Client: The target is a DUF2441 domain-containing protein: MTIYYTVDRAGHHGMPNPLSTGLVITASESFNHLPPNIAKHLAALLPGDYSRHGKQYLIDNTAMTAHAGHPMEIILELIRQRDYSTKPSRLKSAFGCLSQSDADSFRKLDNRFVNAPIFEISPSTQQAHVADMHLLNIACPAHEYLNRCHLYWQGLPGQNPFWEAVIPLPATIGNQVA

The starting minibinder is: GEEERKKLQKNLDAFVEMQGEQYKELAKKTDSPEKKAKMLDFFIKSIKVLALLYQVDEDDDDVQEAIERLKKKHRQ

Computed backbone of the complex, before any changes:
């Protein structure tokens, strides 16, 4: 399996524990504690337990911008289920960069993470999906966002690509490299 | 088709309910009218994208009803 590079953002995406070499990350976030009507809708949308990313954007999300938010993620998942069902769901995945240099650039975008450790990460059984994360911006007409979602799942670039790996869980944390 | 329309309506219902709850949680953490209006705009756009995915115009009665249900939750 290909090795990717993930920034340890402990404490910022509802992930209280830091990463360490040998850690196996799983999709273990449950929603059965939520009100029954919400739990039914979540189960109908995407059954089974979620990754930390899935919990953050389906359950906990308290911020809304054009490039990060609940509505953007749900539409992207519905398109995946309909037209790209062999690709891993972001809501059951971890994420990484294709190189240590890319991960270093990524952590420098946010002062909260500028000194965060960078670890190797690899999926255990299923190949990751490499896609342009800059496509995920809903500040555009509806038909353009639909097209951006298709490009994302096709692994095709937008105008100014920044590549990410959607890493299906379980995934293993390897060596710290920065 | 009828199967596609049933899938659309199921997704519209689920989407409106989940977005209503997300809006309530976000509203507790901000009192900026501008930020709240942008949130609503993004939610409405998401409904339109969902309709387009199923090849349904935004003028469709079910789509407009979903938008109005969402606006009602936003005003509460």
């Amino acid at each position: 399996m290909t090795i990717y590079y993930t920034v340890d953002r402990a404490g910022h995406h509802g992930m209280p524990n830091p990463l360490s070499t040998g850690l196996v990350i799983t999709a273990s976030e449950s929603f059965n504690h939520l009100p029954p009507n919400i739990a039914k809708h979540l189960a109908a949308l995407l059954p089974g337990d979620y990754s930390r990313h899935g919990k953050q954007y389906l359950i906990d999300n308290t911020a809304m911008t054009a490039h990060a938010g609940h509505p953007m993620e749900i539409i992207l998942e519905l398109i995946r289920q309909r037209d790209y069902s062999t690709k891993p769901s972001r809501l059951k995945s971890a994420f990484g960069c294709l190189s240590q240099s890319d991960a270093d650039s990524f952590r420098k975008l946010d002062n909260r993470f500028v000194n965060a450790p960078i670890f190797e990460i690899s999926p255990s059984t299923q190949q990751a999906h490499v896609a342009d994360m800059h496509l995920l911006n809903i500040a555009c007409p509806a038909h353009e966002y639909l097209n951006r979602c298709h490009l994302y799942w096709q692994g095709l670039p937008g105008q100014n690509p920044f590549w990410e790996a959607v890493i299906p869980l379980p995934a293993t944390i390897g060596n710290q490299v920065a | 088709g009828e199967e596609e329309r049933k899938k659309l309506q199921k997704n519209l219902d689920a989407f409106v309910e989940m977005q209503g709850e997300q809006y309530k949680e976000l509203a507790k953490k901000t009192d900026s009218p501008e930020k709240k209006a942008k949130m609503l705009d993004f939610f409405i756009k998401s409904i339109k994208v969902l309709a387009l995915l199923y090849q349904v115009d935004e003028d469709d009665d079910d789509v407009q009803e979903a938008i109005e249900r969402l606006k009602k939750k936003h005003r509460q």

Where do they meet?

Consultant: Two binder helices cover a mostly helical site, where target Ile74, Ile75, Leu78 and Leu146 offer hydrophobic surface alongside polar His70 and Arg82. All structures and binding changes here are computed, not measured. Each trial is compared with the parent sequence, the best binder so far.

Client: Judge Val49→Ile: does predicted binding drop?

Consultant: Yes, it drops. On the binder's second helix, valine nestles against target Ile75, Ala142, Tyr145 and Leu146. Isoleucine trades Leu146 for Ile138, and binder Gln19 loses its hydrogen bond to target His70. The extra carbon may shift the fit.

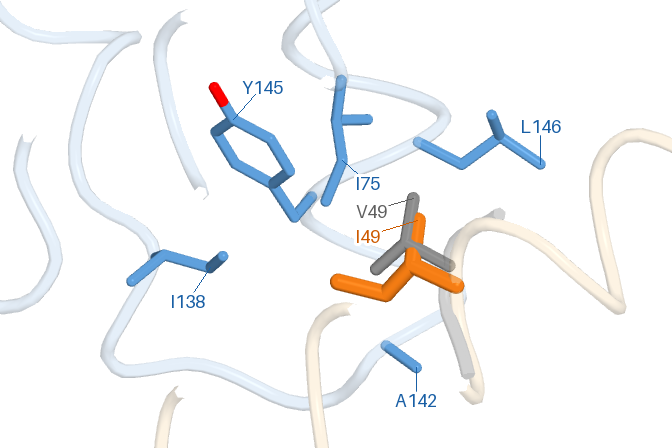
Val49→Ile near Ile75 and Tyr145, with the old side chain gray, the new orange and target residues blue. In every panel, a dashed line is a polar contact in that particular model; the text goes by what most predictions agree on, which may be fewer bonds.

Client: Is the effect of Ser46→Tyr with Lys48→Phe positive, negative or null?

Consultant: Strongly negative, by prediction. Ser46 rests on target Ile75, while Lys48 grazes Ala142. The variant has no reliable placement; tyrosine may overfill serine's space, though either replacement could be responsible.

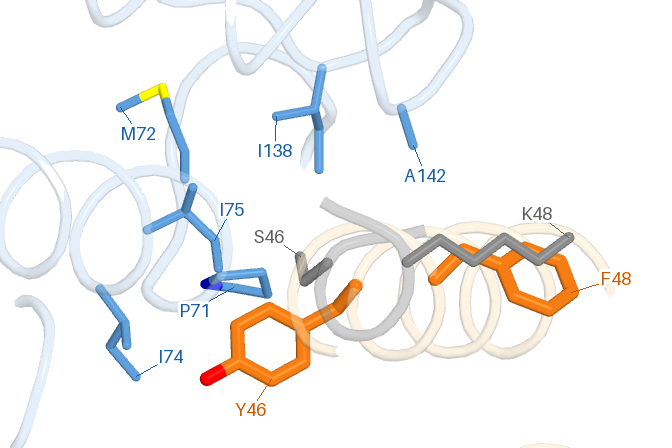
Ser46→Tyr and Lys48→Phe near target Ile75 and Ala142.

Client: Is Lys29→Thr with Lys45→Met bad news?

Consultant: Yes, predicted binding suffers. Position 29 lets go of target Thr62. Methionine still packs, but cannot make Lys45's hydrogen bonds to the target backbone at Ile138 and Cys140.

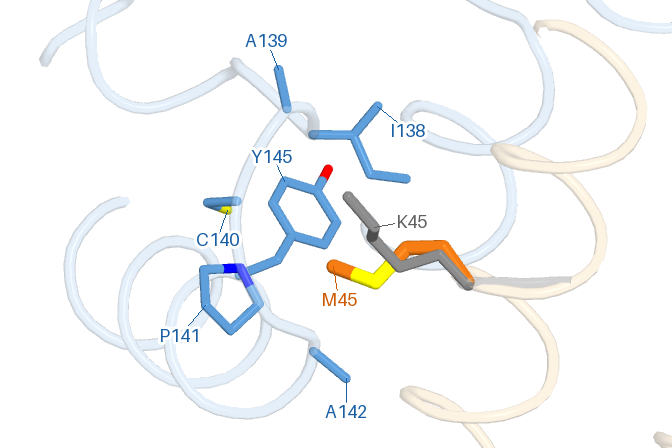
Lys45→Met near target Ile138, Cys140 and Ala142.

Client: Does Val49→Phe lose or gain affinity?

Consultant: It is expected to lose a great deal. Valine's packing gives way to an uncertain pose. Both larger side chains fare worse, suggesting a tight pocket.

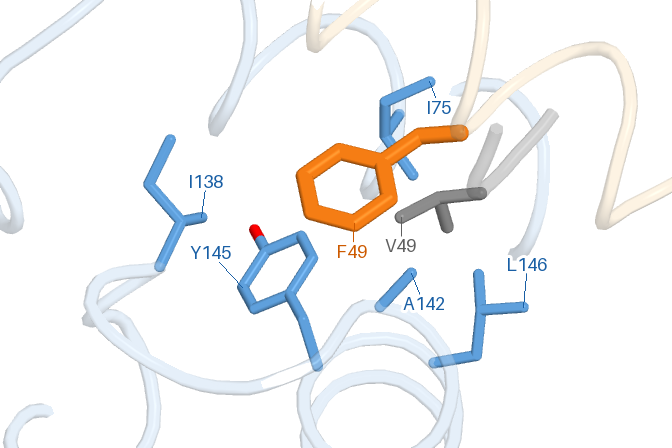
Val49→Phe among target Ile75, Tyr145 and Leu146.

Client: Briefly: Gln22→Leu plus Ser46→Ile, and binding?

Consultant: Severely impaired in the model, with no dependable pose. Leucine cannot reproduce Gln22's hydrogen bond to target Leu58's backbone, and isoleucine may crowd target Ile75.

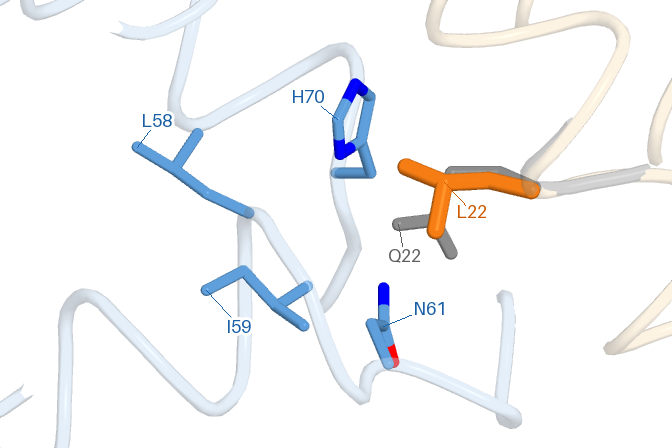
Gln22→Leu overlaid on the parent's pose, near target Leu58 and His70.

Client: What do Leu50→Asp and Leu53→Glu do to affinity?

Consultant: They lower predicted affinity sharply, leaving the placement unresolved. Leu50 brushes target Ile75 and Leu78; Leu53 lies against Ile79, Arg82 and Leu146. Two carboxylates probably suit this largely oily patch poorly.

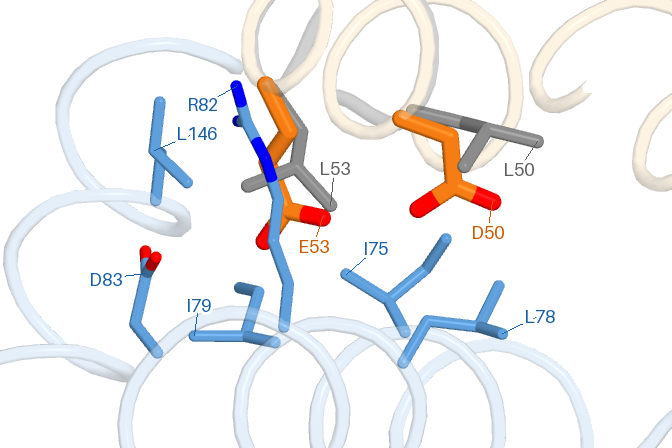
Leu50→Asp and Leu53→Glu overlaid on the parent's pose, near target Leu78 and Arg82.

Client: Judge Gln19→Ile with Leu52→Glu: does predicted binding drop?

Consultant: Yes, it drops. Ile19 still touches target His70 but forfeits the hydrogen bond. Glu52 bonds to target His143's backbone and exchanges leucine's Ala142 contact for Leu146. Binder Leu53 also loses its backbone bond to target Arg82.

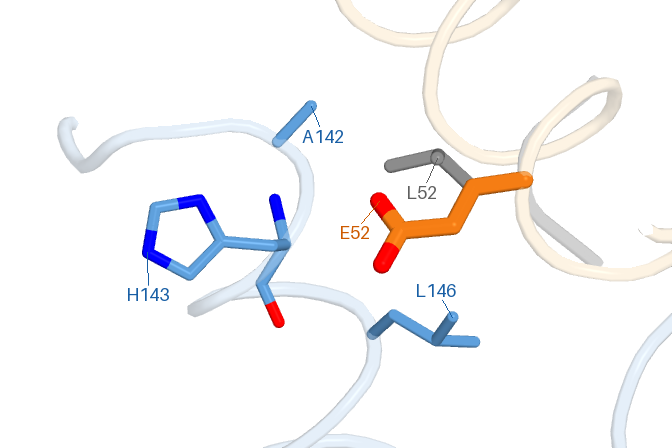
Leu52→Glu beside target Ala142, His143 and Leu146.

Client: Is Glu21→Lys with Leu53→Asn positive, negative or null?

Consultant: The prediction is strongly negative, without a trustworthy pose. In the parent sequence, Glu21 leans on target Ile38 and Leu53 on Ile79. Charge reversal and lost hydrophobic bulk cannot be separated here.

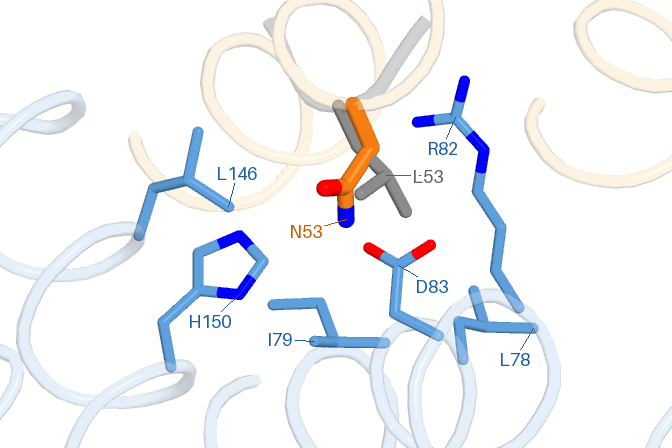
Leu53→Asn overlaid on the parent's pose, near target Ile79 and Arg82.

Client: Is Leu26→Phe with Leu50→Arg bad news?

Consultant: Yes, modelled binding suffers greatly, and no clear arrangement emerges. Leu26 lies along target Thr62 to Met64, and Leu50 near Ile75. Added bulk at either position, or buried charge at 50, could be the cause.

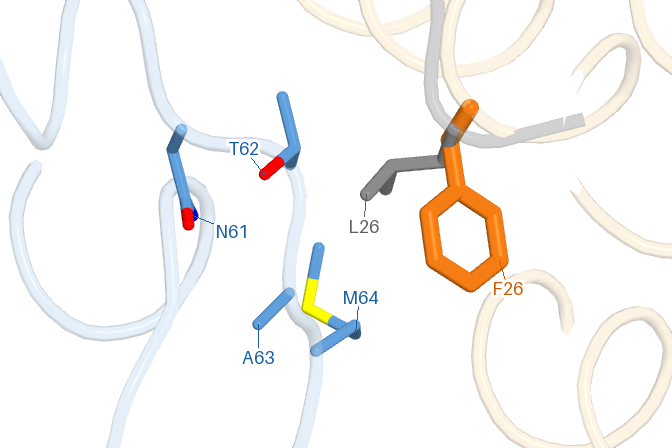
Leu26→Phe overlaid on the parent's pose, near target Thr62 and Met64.

Client: Does Glu4→Asp lose or gain affinity?

Consultant: Neither, by prediction. The shorter acid, on the first helix, scarcely reaches target Arg82, so glutamate's salt bridge there seems dispensable. The parent sequence remains the starting one.

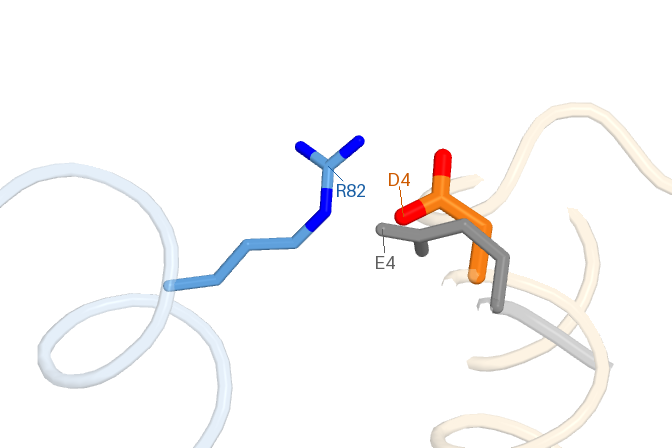
Glu4→Asp beside target Arg82.

Client: Briefly: Phe42→Gln and binding?

Consultant: It improves predicted binding and enters the parent sequence. Glutamine keeps the ring's contacts with target Met64 and Ile138, adds Pro71, and hydrogen-bonds to the backbone of Thr65 and Ala66. This spot apparently welcomes a smaller, polar side chain.

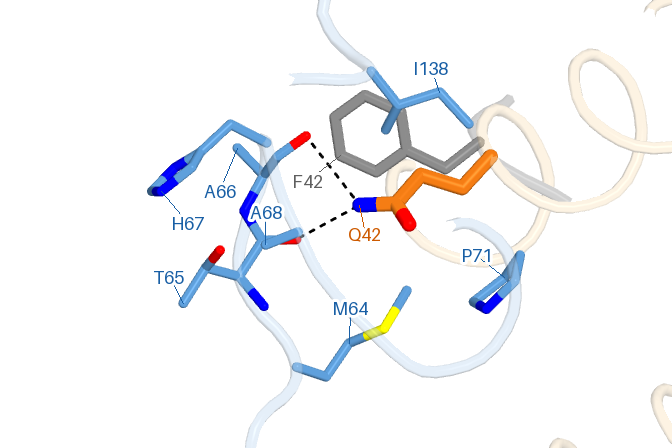
Phe42→Gln near target Thr65, Ala66 and Pro71.

Client: What do Glu4→Ile and Leu52→Ile do to affinity?

Consultant: They lower computed affinity steeply. Target Arg82 loses both the salt bridge and its contact with binder Tyr54, while Ile52 keeps target Ala142 and His143 and adds Leu146. Since Asp4 is tolerated, these contacts don't readily explain so large a fall.

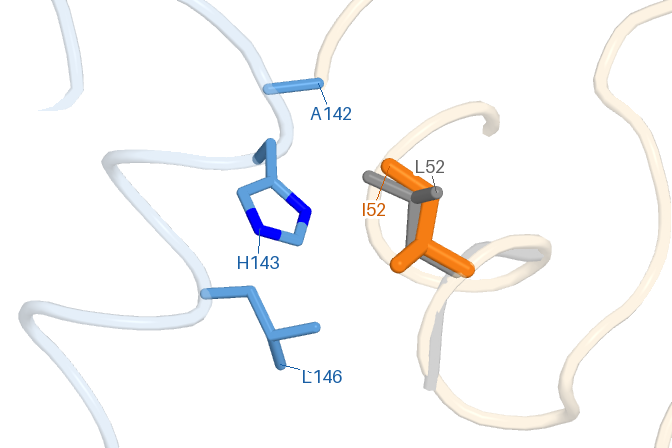
Leu52→Ile beside target Ala142, His143 and Leu146.

Client: Judge Ala14→Ile with Gln42→Thr: does predicted binding drop?

Consultant: No, it climbs, and both carry forward. Alanine only skims target His41, whereas isoleucine reaches Ala44 and Leu45. Threonine gives up glutamine's hydrogen bonds but retains target Pro71 and Ile138. New hydrophobic packing may outweigh the lost bonds, though neither replacement is isolated.

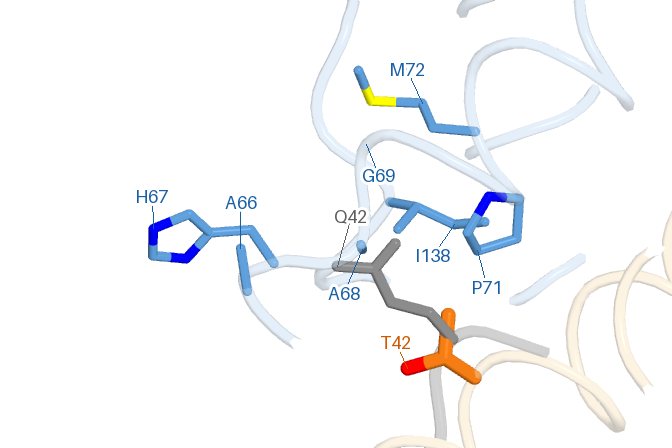
Gln42→Thr near target Pro71 and Ile138.

Client: Is Glu25→Val with Leu26→Ile positive, negative or null?

Consultant: Essentially null in the model, so the parent sequence stays. Glu25 has no steady partner and valine merely grazes target Asn61; either side chain at 26 meets target Met64.

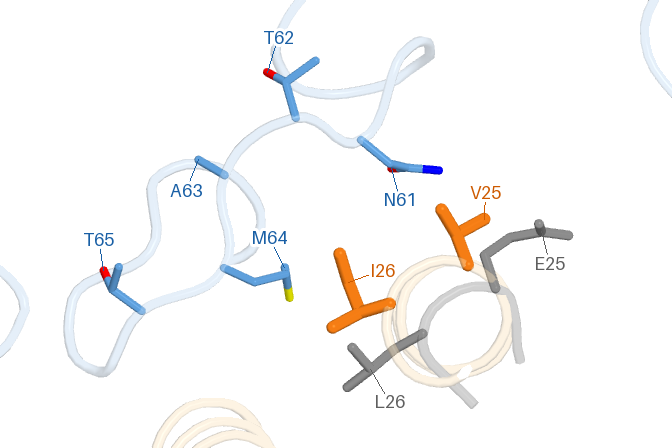
Glu25→Val and Leu26→Ile near target Asn61 and Met64.

Client: Is Phe43→Gln with Leu53→Asn bad news?

Consultant: No, good news: predicted binding rises, and both are kept. Position 43 releases target Pro71. Asn53 gives up packing against target Ile79 and Arg82, but hydrogen-bonds to Asp83, His150 and, through its backbone, Arg82. Its amide plausibly suits this polar rim. The earlier failure with Asn53 may therefore reflect Lys21 or the different parent sequence.

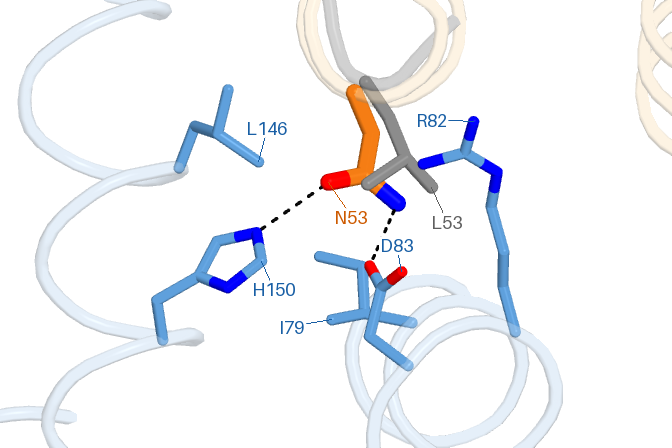
Leu53→Asn near target Arg82, Asp83 and His150.

Client: Which design ranks best overall?

Consultant: The one carrying Ile14, Thr42, Gln43 and Asn53, predicted to bind far better than the start, with a confidently modelled interface: GEEERKKLQKNLDIFVEMQGEQYKELAKKTDSPEKKAKMLDTQIKSIKVLALNYQVDEDDDDVQEAIERLKKKHRQ

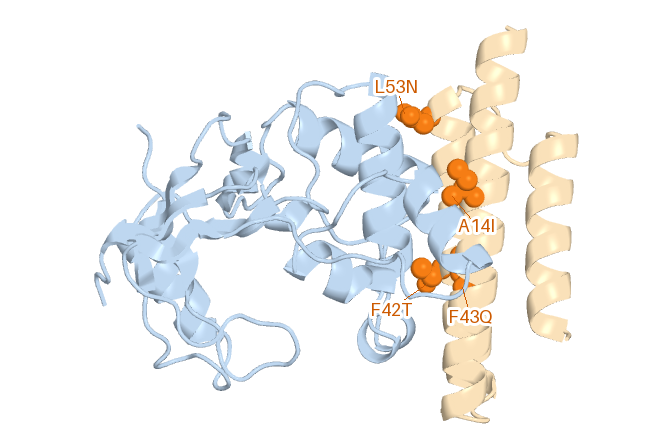
The final complex, target pale blue and binder pale orange, with side chains that differ from the start as orange spheres.

Client: What does this target want from a binder?

Consultant: The predictions favor a closely fitted hydrophobic center. On the binder's first helix, Ile14, Phe15 and Met18 cover target Ala44, Leu45 and Ile74. On the second, small Ser46, compact Val49 and nonpolar Leu50 surround target Ile75, while Leu52 meets Ala142 and His143.

Around that center, they favor polar side chains: Gln19 and Gln22 by target His70, Thr42 by target Pro71, Lys45 bonding to the target's Ile138 loop, and Asn53 to target Asp83 and His150.

They disfavor enlarging binder position 49. Less certainly, because those replacements come in pairs, they argue against bulk at 46, charge at 50, lysine at 21, and nonpolar side chains at 19, 22 or 45.